This site on PilZ, a type IV pilus assembly protein from Gammaproteobacteria, asks a binder to cover greasy surface while satisfying the polar groups around it. The target's P29, F30, W75 and L111 offer nonpolar contact, while its R83, Q100, E104 and E112 call for hydrogen bonds or countercharges. Every structure and outcome here is a computational prediction, with nothing measured at the bench.

Target sequence: MSDLSIAGQSGIVRFDVPNNRALYEAYMPFIRNGGLFVGQPHLLDKHFDLGAEVFLLLHLKEQDERVTVAGRVAWVSLPGTQRPPGIGIQFAEPDAMQIQQRIETLLAGQLESDRPTHTL

Starting nanobody: QVQLVETGGGLVQAGGSLRLSCVASGGTSSILAVGWFRQAPGKERDFVAGIMFNGGPTYYQDSVKGRFTISRDNAKNTVYLQMNSLKPEDTAVYYCKAVLRYSSGNSERPSVWGRGTLVTVSS

Backbone model:
Amino acid sequence: MSDLSIAGQSGIVRFDVPNNRALYEAYMPFIRNGGLFVGQPHLLDKHFDLGAEVFLLLHLKEQDERVTVAGRVAWVSLPGTQRPPGIGIQFAEPDAMQIQQRIETLLAGQLESDRPTHTL
Amino acid sequence: QVQLVETGGGLVQAGGSLRLSCVASGGTSSILAVGWFRQAPGKERDFVAGIMFNGGPTYYQDSVKGRFTISRDNAKNTVYLQMNSLKPEDTAVYYCKAVLRYSSGNSERPSVWGRGTLVTVSS
């Protein structure tokens, strides 16, 4: 692959997150390093391969915060699934822990409201 | 201290069904998500399905989509894996894993594994 084909940009995925509920619904903490599912059908037209390196341009609209996160394509969800088609992006080192901690801080109310008194 | 116990494994013929249960106890308010994993003989432990503990979206490995369903019963603090249309290649020890919320002072993702339950699918 020539250097010119990737000059300054390679595998850029934009995700505009309207609110914390949408962030919760996208968040995948059960995979290594954590990740976000970007349910945007047009991403399938770009033919990302599993394991492809990407930069996720994350816009957290409720916080008016923009973050660039390095990641890898971990999932490609085909049309006809239970949720909108899109791609799952696994966070990459070295920032994987930091972005997960930020997400979980933003989601604290969502993570606690449904389980305040259950023993498990 | 979160503890997980898997039940529901056993021997079943190809085409059959089993339902696995992962019962969580202790400190369960710290559980962020639960995943099912499996380890076939001689292979590494592979992801099967995951769910946010608050009843968020579900995720599946491609090889089990349409056949397996992960779900949660909030009243019983239990996560299920319904396995339909079982194939011999589904034979494995199945583990549940609880991913715990990060807190200040964690240097790594806190998590807990169950002991596993054996599923054998005969041809």
């Amino acid at each position: 692959m020539s250097d010119l084909s990737i000059a300054g940009q390679s595998g850029i995925v934009r995700f505009d997150v309207p609110n914390n509920r949408a962030l919760y619904e996208a968040y995948m903490p059960f995979i290594r390093n954590g990740g976000l599912f970007v349910g945007q059908p047009h991403l399938l037209d770009k033919h990302f391969d599993l394991g492809a390196e990407v930069f996720l341009l994350l816009h957290l609209k409720e916080q008016d915060e923009r973050v660039t996160v390095a990641g890898r394509v971990a999932w490609v969800s085909l049309p006809g699934t239970q949720r909108p088609p899109g791609i799952g992006i696994q966070f990459a080192e070295p920032d994987a822990m930091q972005i997960q901690q930020r997400i979980e801080t933003l989601l604290a109310g969502q993570l606690e409201s449904d389980r305040p008194t259950h023993t498990l | 201290q979160v503890q997980l116990v898997e039940t529901g494994g056993g021997l079943v013929q190809a085409g059959g069904s089993l339902r696995l249960s992962c019962v969580a106890s202790g400190g369960t308010s710290s559980i962020l998500a639960v995943g099912w994993f499996r380890q076939a003989p001689g292979k590494e432990r592979d992801f099967v399905a995951g769910i946010m503990f608050n009843g968020g979206p579900t995720y599946y490995q491609d090889s089990v989509k349409g056949r397996f369903t992960i779900s949660r019963d909030n009243a019983k603090n239990t996560v299920y894996l319904q396995m339909n249309s079982l194939k011999p290649e589904d034979t494995a020890v199945y583990y549940c894993k609880a991913v715990l919320r990060y807190s200040s002072g964690n240097s790594e993702r806190p998590s807990v594994w169950g002991r596993g339950t054996l599923v054998t699918v005969s041809s």

Numbering runs sequentially along each chain, not by an antibody scheme. Each round mutates the template, the best nanobody so far, and is compared with it.

## Round 1: L32P

The binder's L32, in CDR1, rests against the target's P29, E104 and L111. With L32P, the template is predicted to remain by far the better binder. The variant cannot be placed reliably, perhaps because proline shortens the nonpolar reach and constrains the loop.

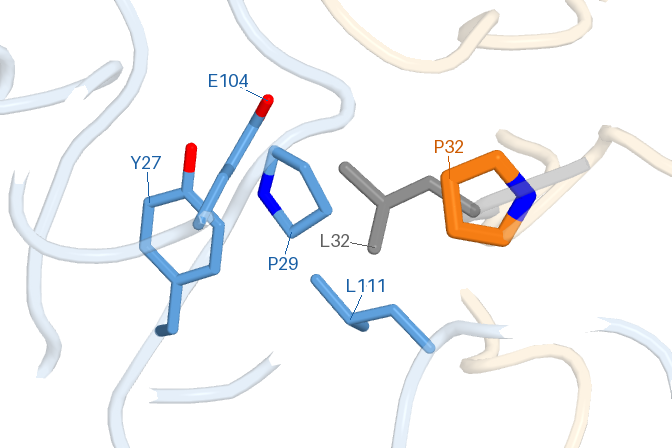
L32P near the target's Y27, P29, E104 and L111, with the old side chain gray, the new one orange and target residues blue. Only one of the repeated predictions is pictured each time, with dashes for its possible hydrogen bonds; the discussion ignores those that don't recur across predictions.

## Round 2: G56N, Y59R, S107D

The binder's Y59, in CDR2, lies against the target's M28, F30, F37, W75 and R83, and hydrogen-bonds to R83. G56 and S107 only graze the target's Y24 and M97, respectively. For these mutations, the model expects binding to fall. N56 and D107 stay peripheral, while R59 keeps the first three contacts but loses W75 and R83. Repulsion between the arginines is plausible, though no mutation is tested alone.

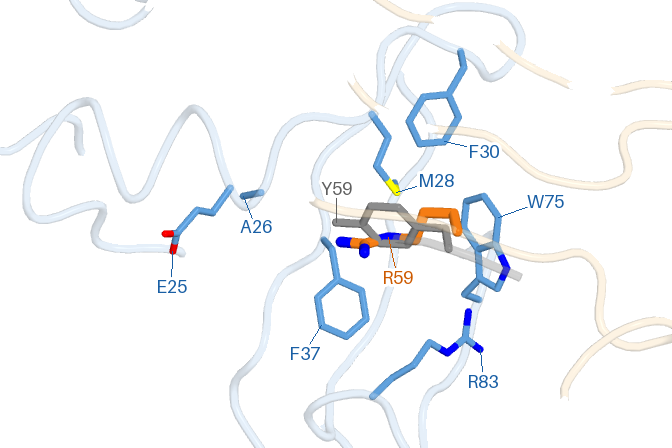
Y59R with the target's M28, F30, F37, W75 and R83.

## Round 3: G26R, Y59E, Y102H

The binder's G26 has no consistent partner, and Y59 occupies its aromatic patch. Y102, in CDR3, lies along the target's helical M97, Q100 and Q101, with a backbone hydrogen bond to E104. According to the model, the trio sharply decreases binding. No dependable pose emerges; replacing two well-connected tyrosines is a likely cause.

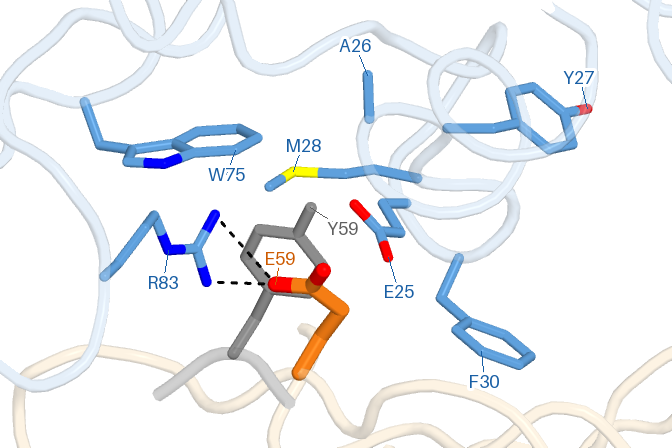
Y59E with the target's M28, F30, W75 and R83.

## Round 4: G26F, M52K, E108V

The binder's M52, in CDR2, touches the target's Y24 and P29. E108 brushes the target's M97, and G26 contributes no stable contact. The predicted interaction loses much of its strength, and its geometry becomes uncertain. Lysine's charge may suit those two rings poorly, but the other mutations could also be responsible.

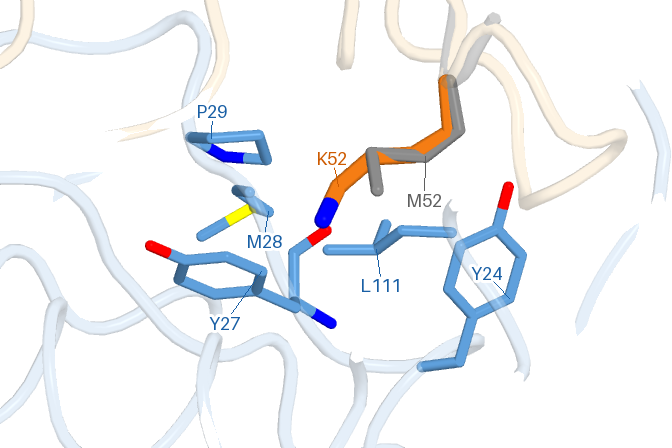
M52K, overlaid on the earlier pose, with the target's Y24, P29 and L111.

## Round 5: Y102T

This mutation alone replaces the tyrosine spanning the target's M97, Q100 and Q101. The template is predicted to bind far better, and the variant finds no convincing placement. Threonine is probably too short to cover that stretch of helix.

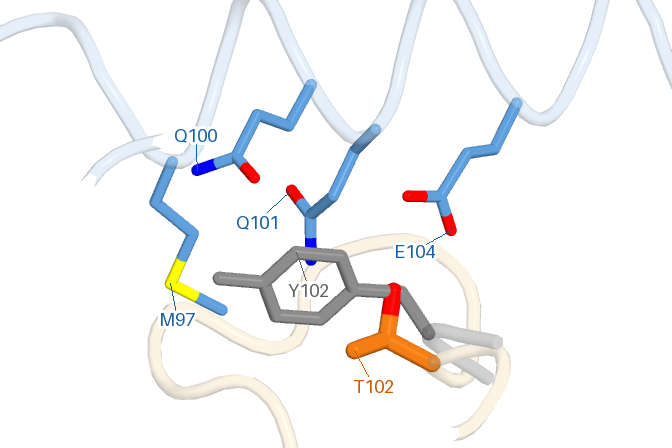
Y102T, overlaid on the earlier pose, with the target's M97, Q100, Q101 and E104.

## Round 6: Y102R

The same tyrosine, whose backbone bonds to the target's E104, becomes arginine. The model expects binding to fall steeply and offers no trustworthy pose. Length and a charge complementary to E104 seem insufficient, suggesting that the helix prefers nonpolar bulk.

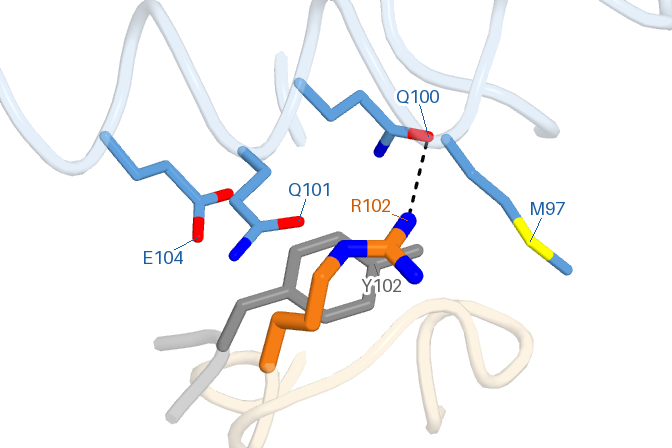
Y102R with the target's M97, Q100, Q101 and E104.

## Round 7: L32R

Arginine replaces the leucine that meets the target's P29, E104 and L111. In the model, this greatly decreases binding and leaves the pose unresolved. Despite the nearby glutamate, a long charged group probably fits badly between proline and leucine.

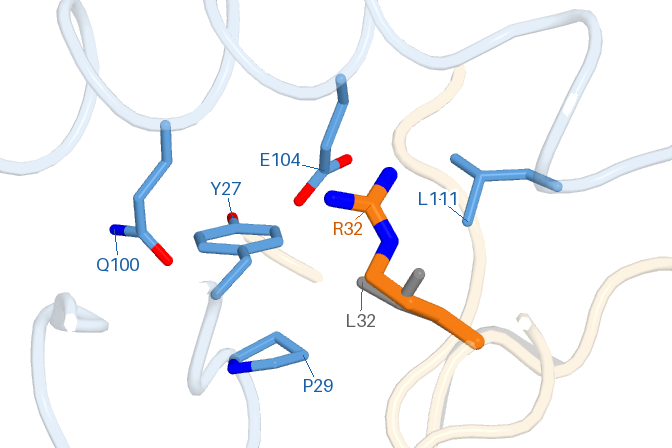
L32R, overlaid on the earlier pose, with the target's P29, E104 and L111.

## Round 8: A33Y, F53E, S107W

The binder's A33, in CDR1, touches the target's F30. F53 has no regular partner, and S107 skims the target's M97. The computed interaction is far weaker than the template's. Without a credible pose, the two added rings and the new charge cannot be judged separately.

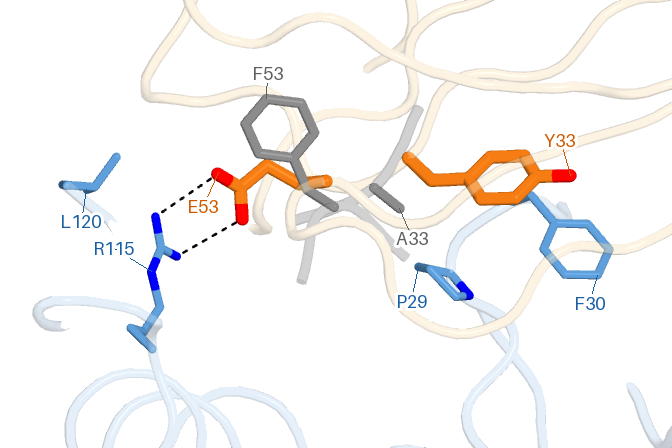
A33Y and F53E with the target's P29, F30, R115 and L120.

## Round 9: A33F

The binder's A33 offers just a methyl group to the target's F30. With A33F, the template is predicted to be outperformed, so the mutation is carried forward. F33 still meets F30, and the pose shifts: the binder's framework F47 leaves F30, and its Y59 leaves the target's M28. Ring-to-ring packing probably outweighs those losses. Bulk at 33 alone therefore seems an unlikely explanation for round 8.

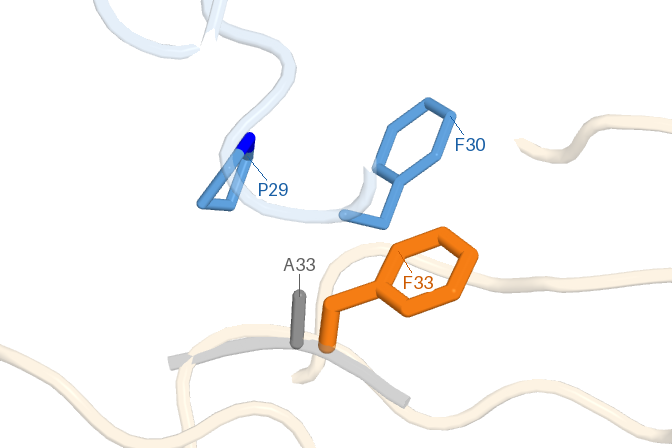
A33F with the target's P29 and F30.

## Round 10: L32N

In the new template, the binder's L32 contacts the target's P29 and E104. For L32N, the model expects a steep fall in binding and cannot settle on a pose. Asparagine is near leucine in size but polar, so the three substitutions together suggest a need for leucine's shape and greasiness.

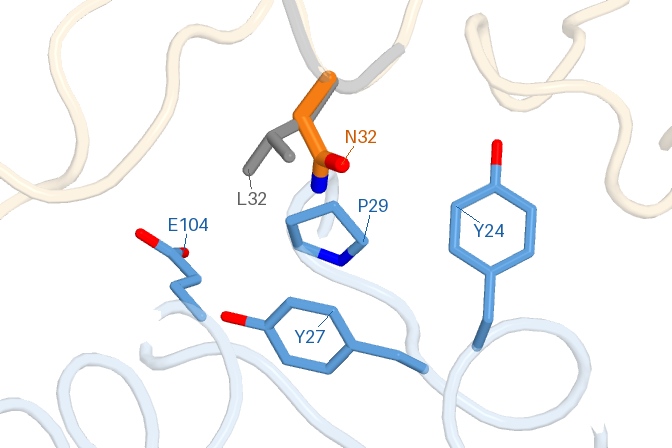
L32N, overlaid on the earlier pose, with the target's Y24, Y27, P29 and E104.

## Round 11: Y102G

Glycine removes the side chain covering the target's M97, Q100 and Q101. According to the model, binding decreases drastically, with no reliable placement. Glycine could still make the backbone bond to the target's E104, so side-chain packing appears necessary too.

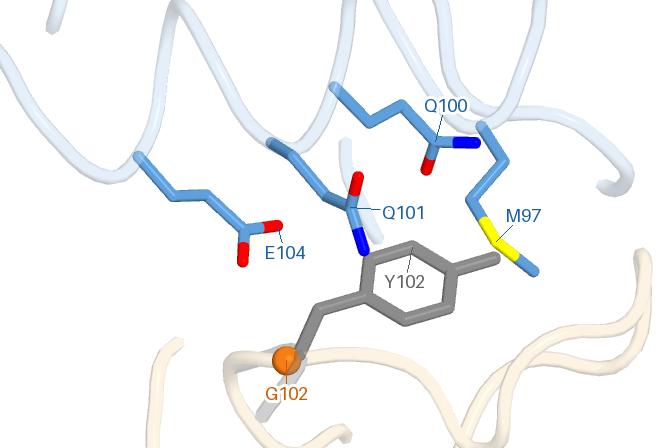
Y102G, overlaid on the earlier pose, with the target's M97, Q100, Q101 and E104.

## Round 12: E108D

The binder's E108, in CDR3, only brushes the target's M97. The E108D variant's predicted interaction loses strength against the template. D108 has no lasting contact, although the binder's F47 regains the target's F30 and W75, and its P57 regains R83. These contacts do not explain the decline.

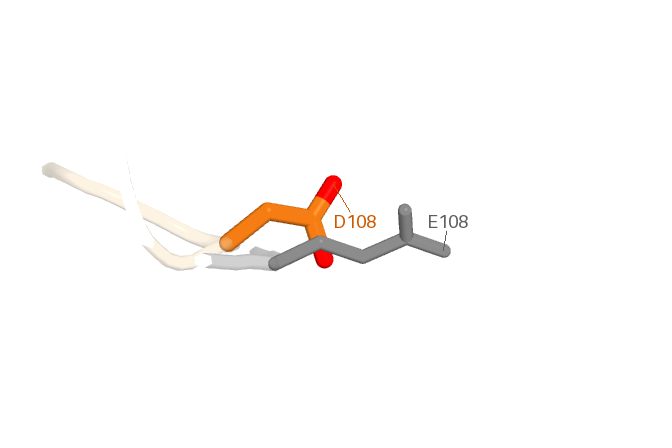
E108D, with no target residue close enough to be drawn.

## Round 13: M52L, Y102R, S103T

The binder's M52 meets the target's Y24 and P29, Y102 covers the helix, and S103 grazes the target's Q101. The template is predicted to remain much the better binder, and the variant's pose is indeterminate. Y102R was already damaging alone in round 6, so little can be inferred about its companions.

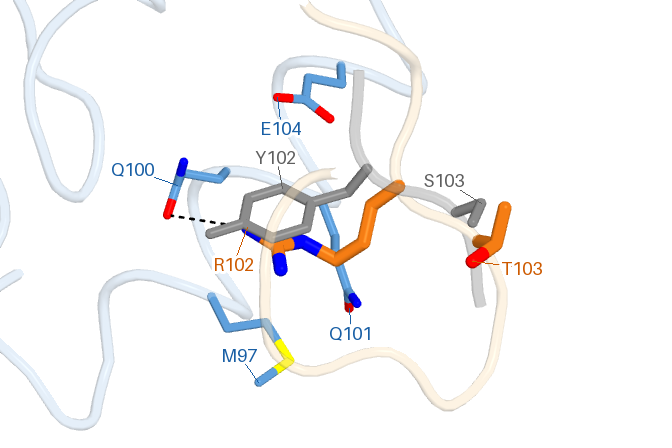
Y102R and S103T with the target's M97, Q100, Q101 and E104.

## Round 14: Y102F

This removes only the hydroxyl from the ring lying along the target's M97, Q100 and Q101. The model expects binding to hold, and the template stays. F102 keeps those contacts and the backbone bond to the target's E104, and now also leans on E104; the binder's P57 picks up the target's R83. The hydroxyl appears dispensable.

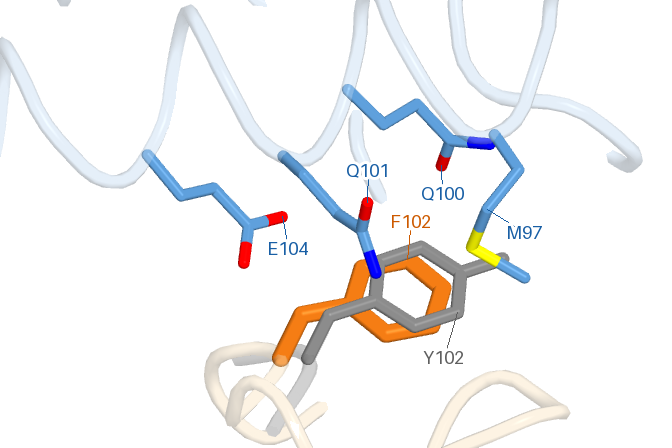
Y102F with the target's M97, Q100, Q101 and E104.

## Round 15: F53S, N54D, R109Y

The binder's F53 skims the target's Y24, while N54 makes a backbone hydrogen bond with Y24 and touches L111. Its R109, in CDR3, hydrogen-bonds to the target's Y27 and Q100 and forms a salt bridge with E104. In the model, these mutations greatly decrease binding, leaving no dependable pose. Losing the arginine's network is a likely cause, though the new charge at 54 may contribute.

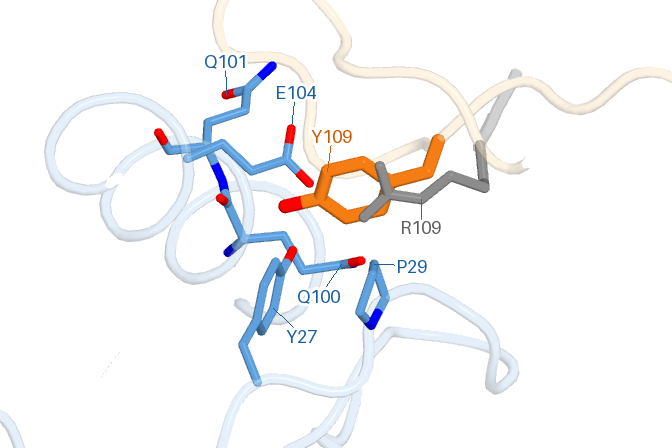
R109Y, overlaid on the earlier pose, with the target's Y27, Q100 and E104.

## Round 16: F53M, N54L, Y102L

The binder's F53 and N54 again start beside the target's Y24, with N54 also on L111 and Y102 along the helix. The predicted interaction gains strength over the template, and all three mutations are kept. M53 stays marginal. L54 nestles against the target's Y24 and L111, with backbone hydrogen bonds to R21 and Y24. L102 preserves the tyrosine's contacts and adds packing against E104.

Elsewhere, the binder's P57 meets the target's R83, S103 makes a backbone bond with Q101, and R109 reaches P29, while L32 loses E104. Better nonpolar fit at 54 or 102 may explain the gain, but neither is isolated.

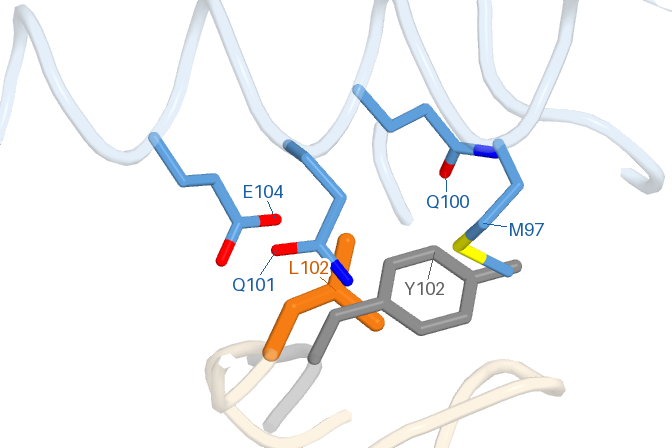
Y102L with the target's M97, Q100, Q101 and E104.

## What the target asks for

The best design carries A33F, F53M, N54L and Y102L. Its modelled interface is confident, and it is predicted to bind far better than the starting nanobody.

Final sequence: QVQLVETGGGLVQAGGSLRLSCVASGGTSSILFVGWFRQAPGKERDFVAGIMMLGGPTYYQDSVKGRFTISRDNAKNTVYLQMNSLKPEDTAVYYCKAVLRLSSGNSERPSVWGRGTLVTVSS

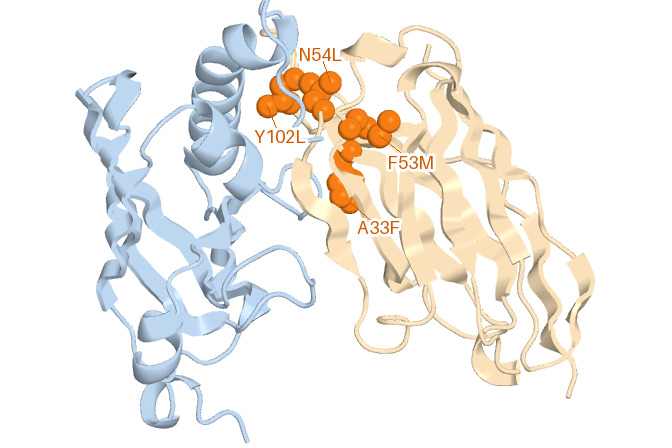
The final complex, with the target pale blue, the binder pale orange and the mutated side chains as orange spheres.

The predictions favor a nonpolar center: binder L32 against the target's P29 and L111, and F33, the only gain traced to one mutation, against F30. Binder position 102 suits a sizeable hydrophobic side chain along the target's M97 to E104 helix, with tyrosine, phenylalanine and leucine all accommodated.

On less direct evidence, they favor binder M52 and L54 by the target's Y24, and Y59 bridging F30, W75 and R83. The binder's R109 and R101 supply countercharges for the target's E104 and E112, respectively, though R101 is never varied.

The predictions disfavor proline, asparagine or arginine at binder position 32, small or charged residues at 102, and shortening E108. Charges at 52, 54 or 59 and loss of R109 also look risky, but appear only alongside other mutations.